Q: The target is a PaaI family thioesterase from Vallitalea: MDMKNVVLKDDYIEARIDITDFYDQSYGIVHGGLTITFAETLAGLGSKNILDEDYMAVGQNITANHLRPKKIGGFLQGIGRLIHRGKRTHLWTIEIKDEKNKLISIVNVTNAIMELYSIKLEKGEK

The starting minibinder is: SKERERLKEELRELLIKKVNLKYPNAFQGYSFMAQIDEAVERMSKKSLEEIRAAIEWVKNKIKELEQ

Modelled complex:
């Protein structure tokens, strides 16, 4: 997934992906899974941007409403907003629009926050 | 070194195993893999002692999740 024009803030992410023939599901229509994958990627990057490096965001729930088909060609714009920032949970809402600014999908992503690892050598032992 | 590469791969496998045990229904798309790869790469640049400590920590968490 080749994302362009990435904007990344504490509670906001946006990016664009160009829609080439590679994404053709069948009969010139984009696979519905692309919008879900795009949204999950945005939510993951958004959460990672605000997490300490020893933590990661794990996509626990993804709910999508597909509102319009997307034809091959043009691009998709993803706009994500952080709705809830908890210690153990982030909730992102991502709107996905086409090049004509028509709403293609709305996707909600719930990220669980998990510690990757810990090393005692860095815990301030003097 | 060959030891550093071996530990790097072991850590990667253990982190994925930990996620699978704790969040068995998690979506493992691009963001998931990118976060794991970045974490492993970052740890691989530390001392071998630090890498081994991280591996042991993850192994202990896996044991807790398997109980």
């Amino acid at each position: 997934m080749d994302m362009k024009n990435v904007v990344l803030k504490d509670d906001y992410i946006e990016a664009r992906i160009d829609i080439t023939d590679f994404y053709d599901q069948s009969y010139g229509i984009v696979h519905g899974g692309l919008t879900i994958t795009f949204a999950e990627t945005l939510a993951g990057l958004g959460s990672k941007n605000i997490l300490d490096e020893d933590y990661m965001a794990v996509g626990q729930n993804i709910t999508a409403n597909h509102l319009r088909p997307k034809k091959i060609g043009g691009f998709l714009q993803g706009i994500g907003r952080l709705i809830h920032r908890g210690k153990r949970t982030h909730l992102w809402t991502i709107e996905i629009k086409d090049e004509k600014n028509k709403l293609i999908s709305i996707v909600n992503v719930t990220n669980a926050i998990m510690e990757l690892y810990s090393i005692k050598l860095e815990k301030g032992e003097k | 070194s060959k030891e550093r590469e071996r530990l790097k791969e072991e850590l990667r496998e253990l982190l994925i195993k930990k996620v699978n045990l704790k969040y068995p229904n998690a979506f493992q798309g691009y963001s998931f893999m990118a976060q794991i790869d970045e974490a492993v790469e970052r740890m691989s640049k530390k001392s071998l002692e630090e890498i081994r400590a991280a591996i042991e920590w993850v192994k202990n968490k896996i044991k807790e999740l398997e109980q």

A: Every structure and change in binding here is a computational prediction, not a measurement.

Q: In a binder loop, Ala26 grazes target Val58 and Gly59, and Gly29 grazes target Glu40. What do Ala26 to Pro and Gly29 to Asn do to affinity?

A: They sharply reduce predicted affinity. Neither new residue holds a steady contact, and binder Phe27 loses its backbone hydrogen bond to target Gly59. Adding proline and removing glycine may restrict the loop shape that bond needs.

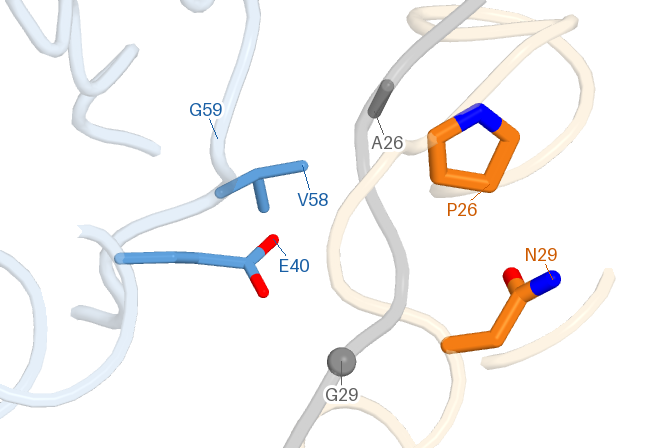
Ala26 to Pro and Gly29 to Asn near target Glu40, Val58 and Gly59, with old side chains gray, new ones orange and target residues blue. Each close-up shows one of several predicted models, with close polar atoms joined by dashes; the text counts only contacts that most of the models share.

Q: Binder loop residue Lys46 touches target Ile119, while Glu50 in helix 3 brushes target Ile119 and Leu121. Lys46 to Arg with Glu50 to Asp: keep, cut or indifferent?

A: Indifferent; predicted binding is about flat, so the baseline stays. Arg46 meets target Leu121, and Asp50 meets both target residues. Each mutation preserves charge, which may explain the tolerance.

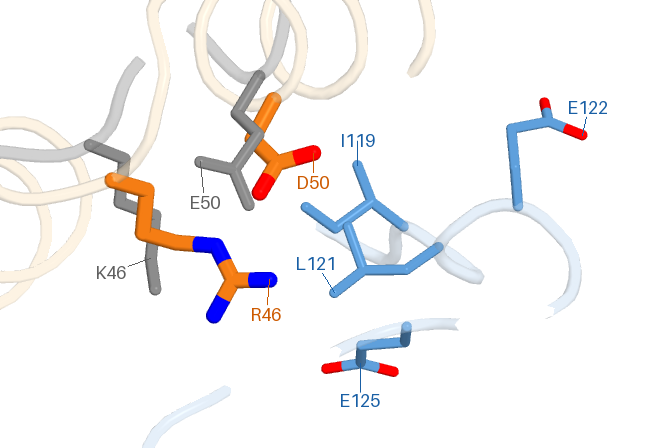
Lys46 to Arg and Glu50 to Asp near target Ile119 and Leu121.

Q: Arg42 in binder helix 2 forms a salt bridge with target Glu53, and Trp57 in helix 3 lies against target Glu115, Tyr117 and Ser118. What happens with Arg42 to Asn and Trp57 to Gln?

A: Modelled binding hardly changes, and neither is adopted. Asn42 loses the bridge, but binder Lys46 takes it over, and Gln57 hydrogen-bonds to the backbone of target Ser118. The gains may offset the losses.

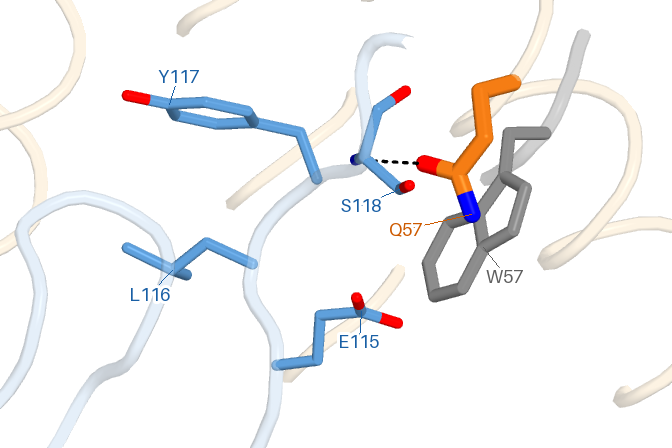
Trp57 to Gln beside target Glu115 through Ser118.

Q: Binder Gly29 skims target Glu40, and Ala54 in helix 3 touches target Tyr117. True or false: Gly29 to Pro with Ala54 to Asn boosts affinity.

A: False; predicted affinity falls steeply. Asn54 bonds to the target backbone at Ser118 and Ile119, but Pro29 has no stable contact, and binder Phe27 again loses its backbone bond. The loop may need glycine's flexibility.

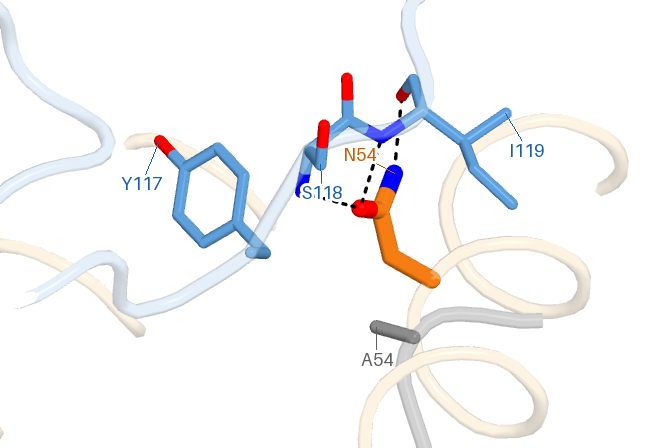
Ala54 to Asn beside target Tyr117, Ser118 and Ile119.

Q: Binder loop residue Tyr23 covers target Val58, Gln60, Ala112 and Met114. What does Tyr23 to Val do, together with Ala54 to Tyr beside target Tyr117?

A: The pair greatly reduces computed affinity. Val23 no longer reaches target Met114. Tyr54 adds contacts with target Ile119 and Lys126, but binder Leu15 loses target Leu116 and Tyr117. Either lost coverage at 23 or crowding at 54 could be responsible.

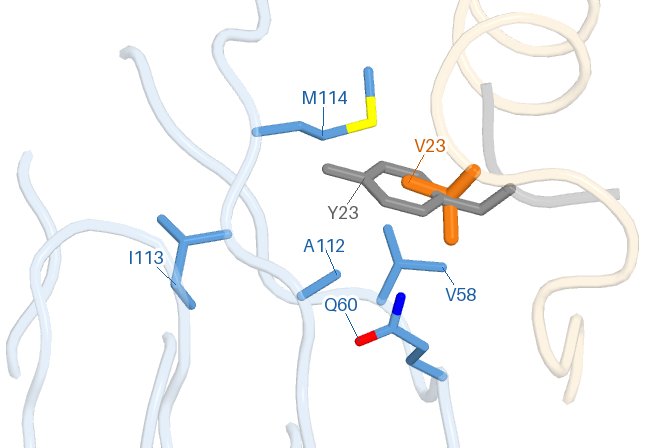
Tyr23 to Val near target Val58, Gln60, Ala112 and Met114.

Q: Leu11 in binder helix 1 touches target Tyr117, and Ala26 only just reaches target Val58 and Gly59. What is your call on Leu11 to Asn with Ala26 to Met?

A: Cut; predicted binding worsens. Asn11 hydrogen-bonds to target Tyr117, and Met26 spreads across target Val58 through Gln60. Binder Val19 and Tyr23 each lose a contact on that strand, suggesting methionine competes with its neighbours.

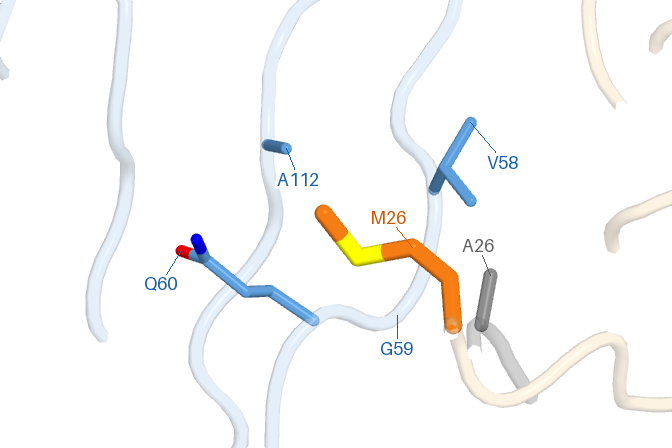
Ala26 to Met against target Val58, Gly59 and Gln60.

Q: What happens if Ala26 to Met, by that strand, comes instead with Trp57 to Phe, by target Glu115, Tyr117 and Ser118?

A: Modelled binding gets much weaker. Phe57 keeps tryptophan's partners, while Met26 again meets target Gln60 as binder Tyr23 loses it. That fits the same competition, though neither design isolates methionine.

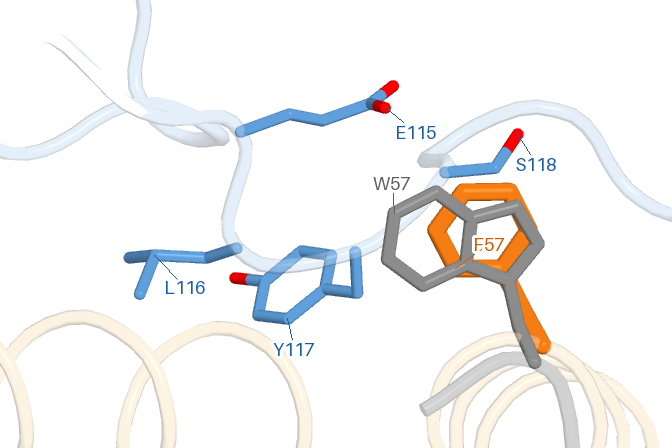
Trp57 to Phe beside target Glu115 through Ser118.

Q: Binder Tyr23 spans the target strands around Val58 and Met114, and Ala53 in helix 3 grazes target Ser118. True or false: Tyr23 to Asp with Ala53 to Asp raises affinity.

A: False; predicted affinity drops sharply. Asp23 offers only a hydrogen bond to target Gln60, and Asp53 finds no lasting partner. A short, charged side chain probably cannot replace a ring on this largely nonpolar patch.

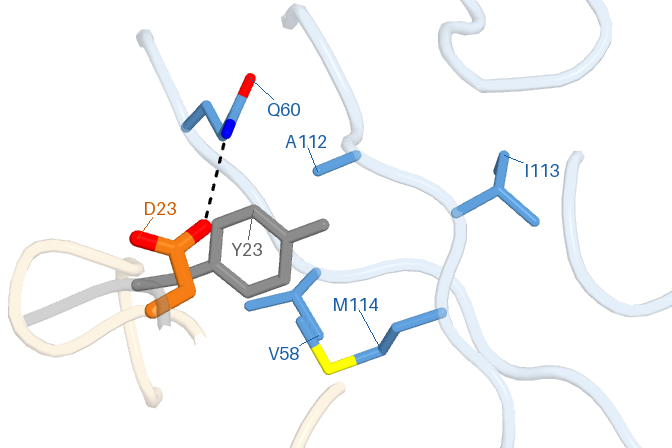
Tyr23 to Asp near target Val58, Gln60 and Met114.

Q: Besides its backbone bond, binder loop residue Phe27 rests on target Glu40 and Ile62. Ala39 in helix 2 touches target Leu116 and hydrogen-bonds through its backbone to target Tyr117. What do Phe27 to Ala and Ala39 to Val do?

A: They reduce expected affinity greatly. Ala27 scarcely reaches the target, Val39 keeps its neighbours, and both hydrogen bonds disappear. The phenyl ring may anchor the loop so its backbone can pair with the strand.

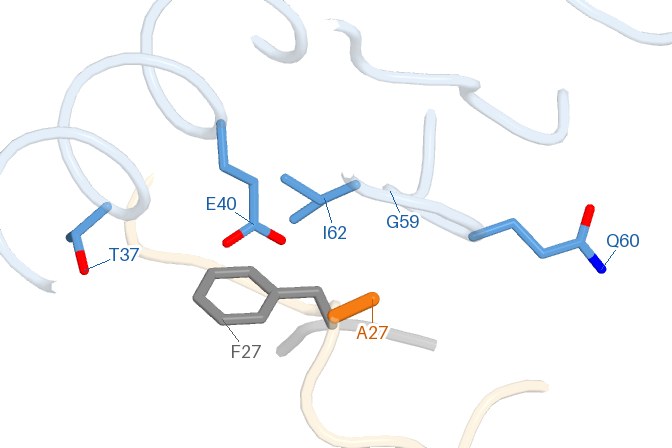
Phe27 to Ala near target Glu40, Gly59 and Ile62.

Q: Take Phe27 to Gly at that same site, plus Glu50 to Asp, where the binder brushes target Ile119 and Leu121. Keep, cut or indifferent?

A: Cut; predicted binding is far worse. Asp50 touches target Ile119, but Gly27 holds nothing steadily. Since an earlier design tolerates Asp50, the missing ring is the likelier cause.

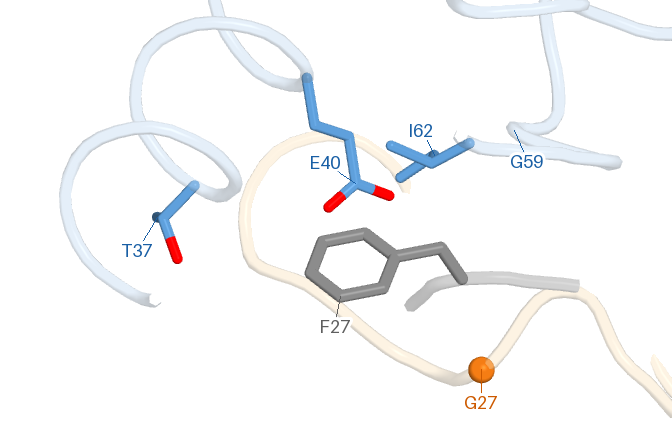
Phe27 to Gly near target Glu40, Gly59 and Ile62.

Q: Ser31 in binder helix 2 lightly contacts target Glu40, Thr41, Gly44 and Leu45, and Lys46 touches target Ile119. What happens with Ser31 to Ala and Lys46 to His?

A: Predicted binding improves, and this design becomes the baseline. Ala31 settles against target Gly44 and Leu45, while His46 only skims target Ile119. A methyl group probably suits that nonpolar helix surface better than a hydroxyl, which is costly to pull from water, but the mutations are not tested separately.

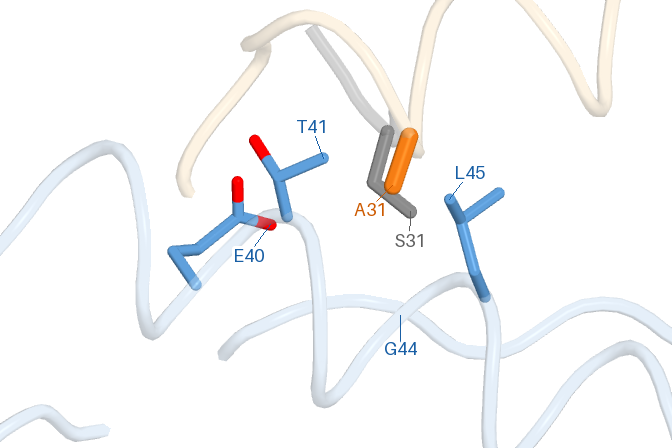
Ser31 to Ala against target Glu40, Thr41, Gly44 and Leu45.

Q: Val19 in binder helix 1 touches target Met114. Gln35 in helix 2 touches target Lys48 and Met56 and bonds to the backbone of target Ala57. True or false: Val19 to Lys with Gln35 to Ser boosts affinity.

A: False; the prediction is far worse. No reliable bound arrangement emerges, so contacts cannot explain it. Serine may be too short for the bond, and lysine may bring charge into a nonpolar area.

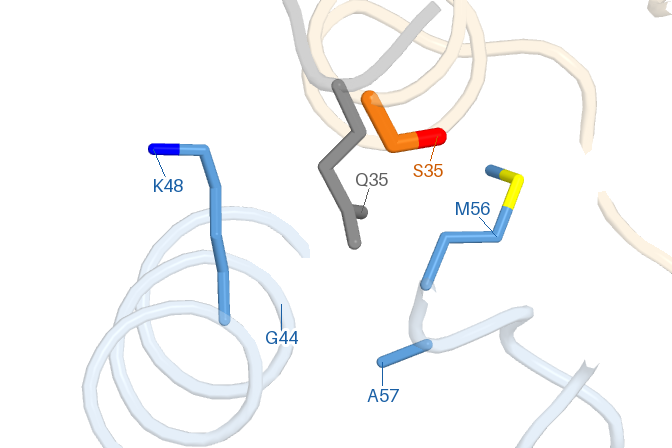
Gln35 to Ser, overlaid on the baseline's pose, near target Lys48, Met56 and Ala57.

Q: In binder helix 2, Tyr30 touches target Thr41, and Met43 touches target Tyr117 and Ile119. What do Tyr30 to Glu and Met43 to Ile do to affinity?

A: They raise predicted affinity and join Ala31 and His46 in the baseline. Glu30 meets target Met1 and hydrogen-bonds to its backbone, Ile43 keeps methionine's partners, and binder Lys18 and Ile36 settle against target Leu116. The new bond or the more rigid isoleucine could be helping.

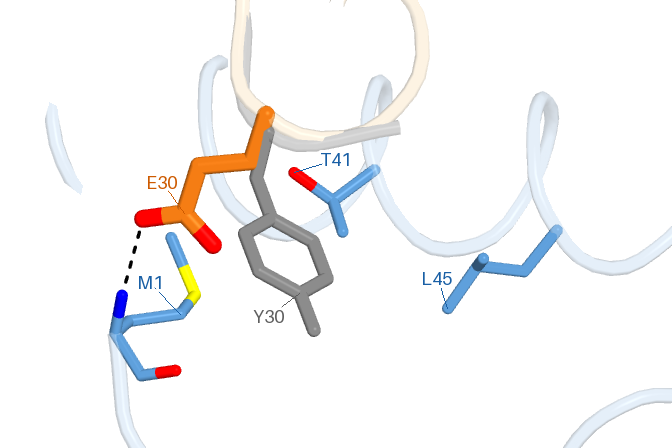
Tyr30 to Glu near target Met1, Thr41 and Leu45.

Q: Lys22 in binder helix 1 grazes target Met114, and Gln35 still bonds to target Ala57. What is your call on Lys22 to Glu with Gln35 to Glu?

A: Cut; modelled binding worsens greatly. Glu22 and Glu35 form salt bridges with target Arg88 and Lys48 respectively, but the binder shifts and the Ala57 bond disappears. Glutamate lacks glutamine's hydrogen-bond donor, a loss that may outweigh the bridges.

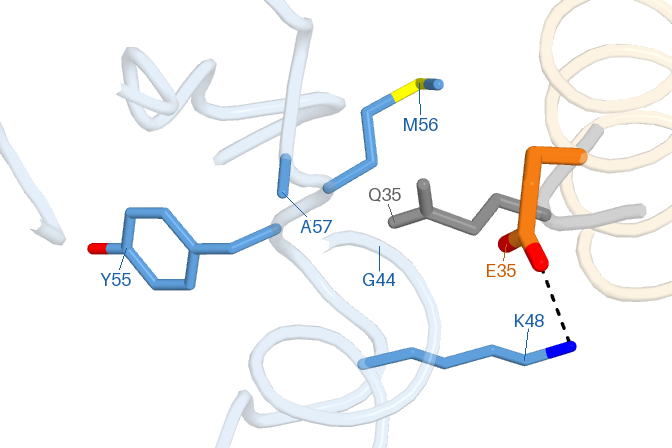
Gln35 to Glu near target Lys48, Met56 and Ala57.

Q: Binder Phe27 now contacts target Glu40 and Gly59 through Ile62, and Trp57 covers target Glu115 through Ser118. What happens with Phe27 to Asn and Trp57 to Ser?

A: Computed binding gets far weaker. Asn27 merely brushes target Glu40, and Ser57 retains only target Ser118, bonding to its backbone. An earlier design tolerates losing tryptophan, so position 27 probably matters more.

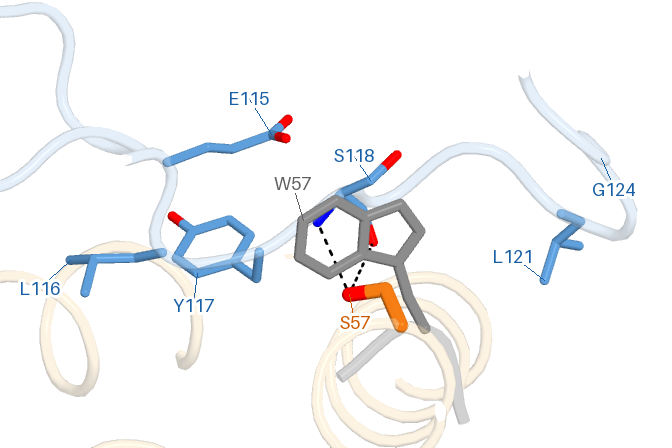
Trp57 to Ser beside target Glu115 through Ser118.

Q: Phe32 in binder helix 2 rests on target Met56, and Glu50 skims target Ile119. True or false: Phe32 to Ile with Glu50 to Asn raises affinity.

A: False; expected affinity falls a long way. Asn50 stays peripheral and Ile32 adds target Val58, but the binder moves and its Lys18 loses target Leu116. A branched side chain may seat helix 2 differently from a flat ring.

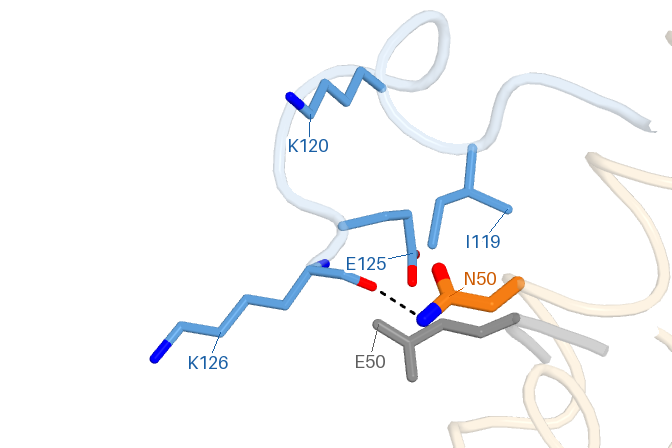
Glu50 to Asn near target Ile119 and Lys120.

Q: Binder Tyr23 covers the patch around target Val58 and Met114, with Phe27 along target Gly59 through Ile62. What do Tyr23 to Thr and Phe27 to Trp do?

A: They sharply reduce predicted affinity. Trp27 keeps the backbone bond but loses target Gln60 and Asn61, and Thr23 hardly reaches its patch. As with valine and aspartate, a shorter residue at 23 probably covers too little, though tryptophan may also fit poorly.

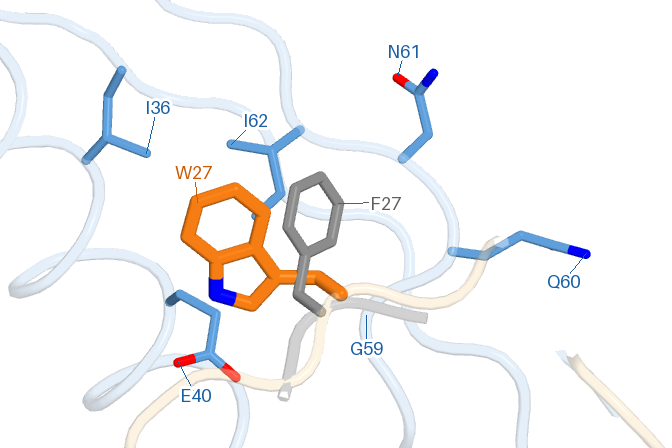
Phe27 to Trp near target Glu40 and Gly59 through Ile62.

Q: Binder Lys22 and Gly29 make glancing contact with target Met114 and Glu40 respectively. Lys22 to Arg with Gly29 to Tyr: keep, cut or indifferent?

A: Cut; modelled binding is much worse. Arg22 leans on target Met114, but Tyr29 has no consistent partner. Binder Phe27 loses its backbone bond, as in every design replacing Gly29, which suggests glycine permits the necessary turn.

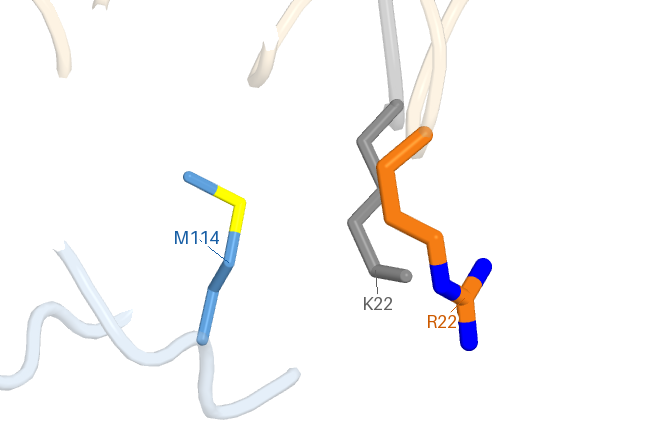
Lys22 to Arg beside target Met114.

Q: Lys18 in binder helix 1 touches target Met114 and Leu116 and bonds to the target backbone at Glu115 and Leu116, as Gln35 does at target Ala57. What happens with Lys18 to Trp and Gln35 to Met?

A: Predicted binding weakens greatly. Trp18 retains only target Met114, and Met35 lies against target Lys48, Met56 and Ala57. Neither makes the backbone bonds, and nonpolar contact apparently cannot replace them.

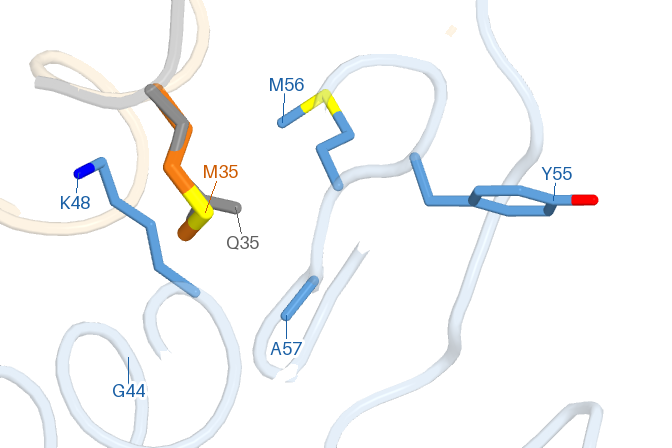
Gln35 to Met near target Lys48, Met56 and Ala57.

Q: Which design is best overall?

A: The one carrying Tyr30 to Glu, Ser31 to Ala, Met43 to Ile and Lys46 to His. It has a confidently modelled interface and is predicted to bind far better than the start: SKERERLKEELRELLIKKVNLKYPNAFQGEAFMAQIDEAVERISKHSLEEIRAAIEWVKNKIKELEQ

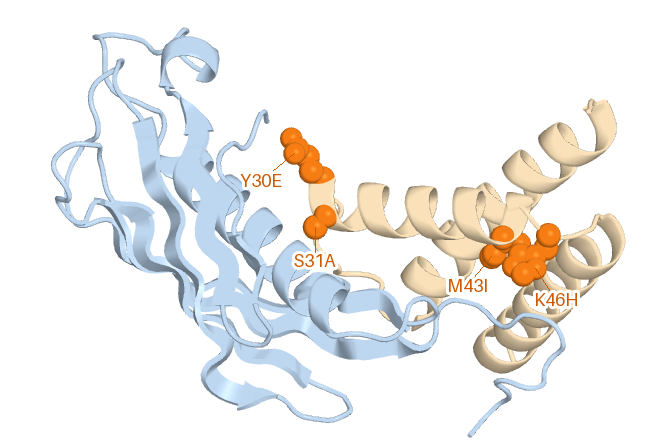
The final complex, with the target pale blue, the binder pale orange and the mutated side chains as orange spheres.

Q: What does this target want from a binder?

A: The mutations all come in pairs, so individual preferences are inferences. The predictions favor aromatic rings on the target's strands: binder Tyr23 over target Val58 and Met114, Phe27 along target Gly59 through Ile62, and probably Phe32 on target Met56. They also favor hydrogen bonds to the target backbone from the side chains of binder Lys18 and Gln35 and the backbone of Phe27, with small Ala26 and flexible Gly29 supporting the loop.

Around that core, they favor a small nonpolar Ala31 against target Gly44, Glu30 near target Met1, and hydrophobic Ile43 by target Tyr117 and Ile119. Binder positions 42, 46, 50 and 57 appear to accept some substitutions.

They disfavor shrinking the core rings, crowding or stiffening the loop, and trading bonds to the target backbone for salt bridges or nonpolar bulk.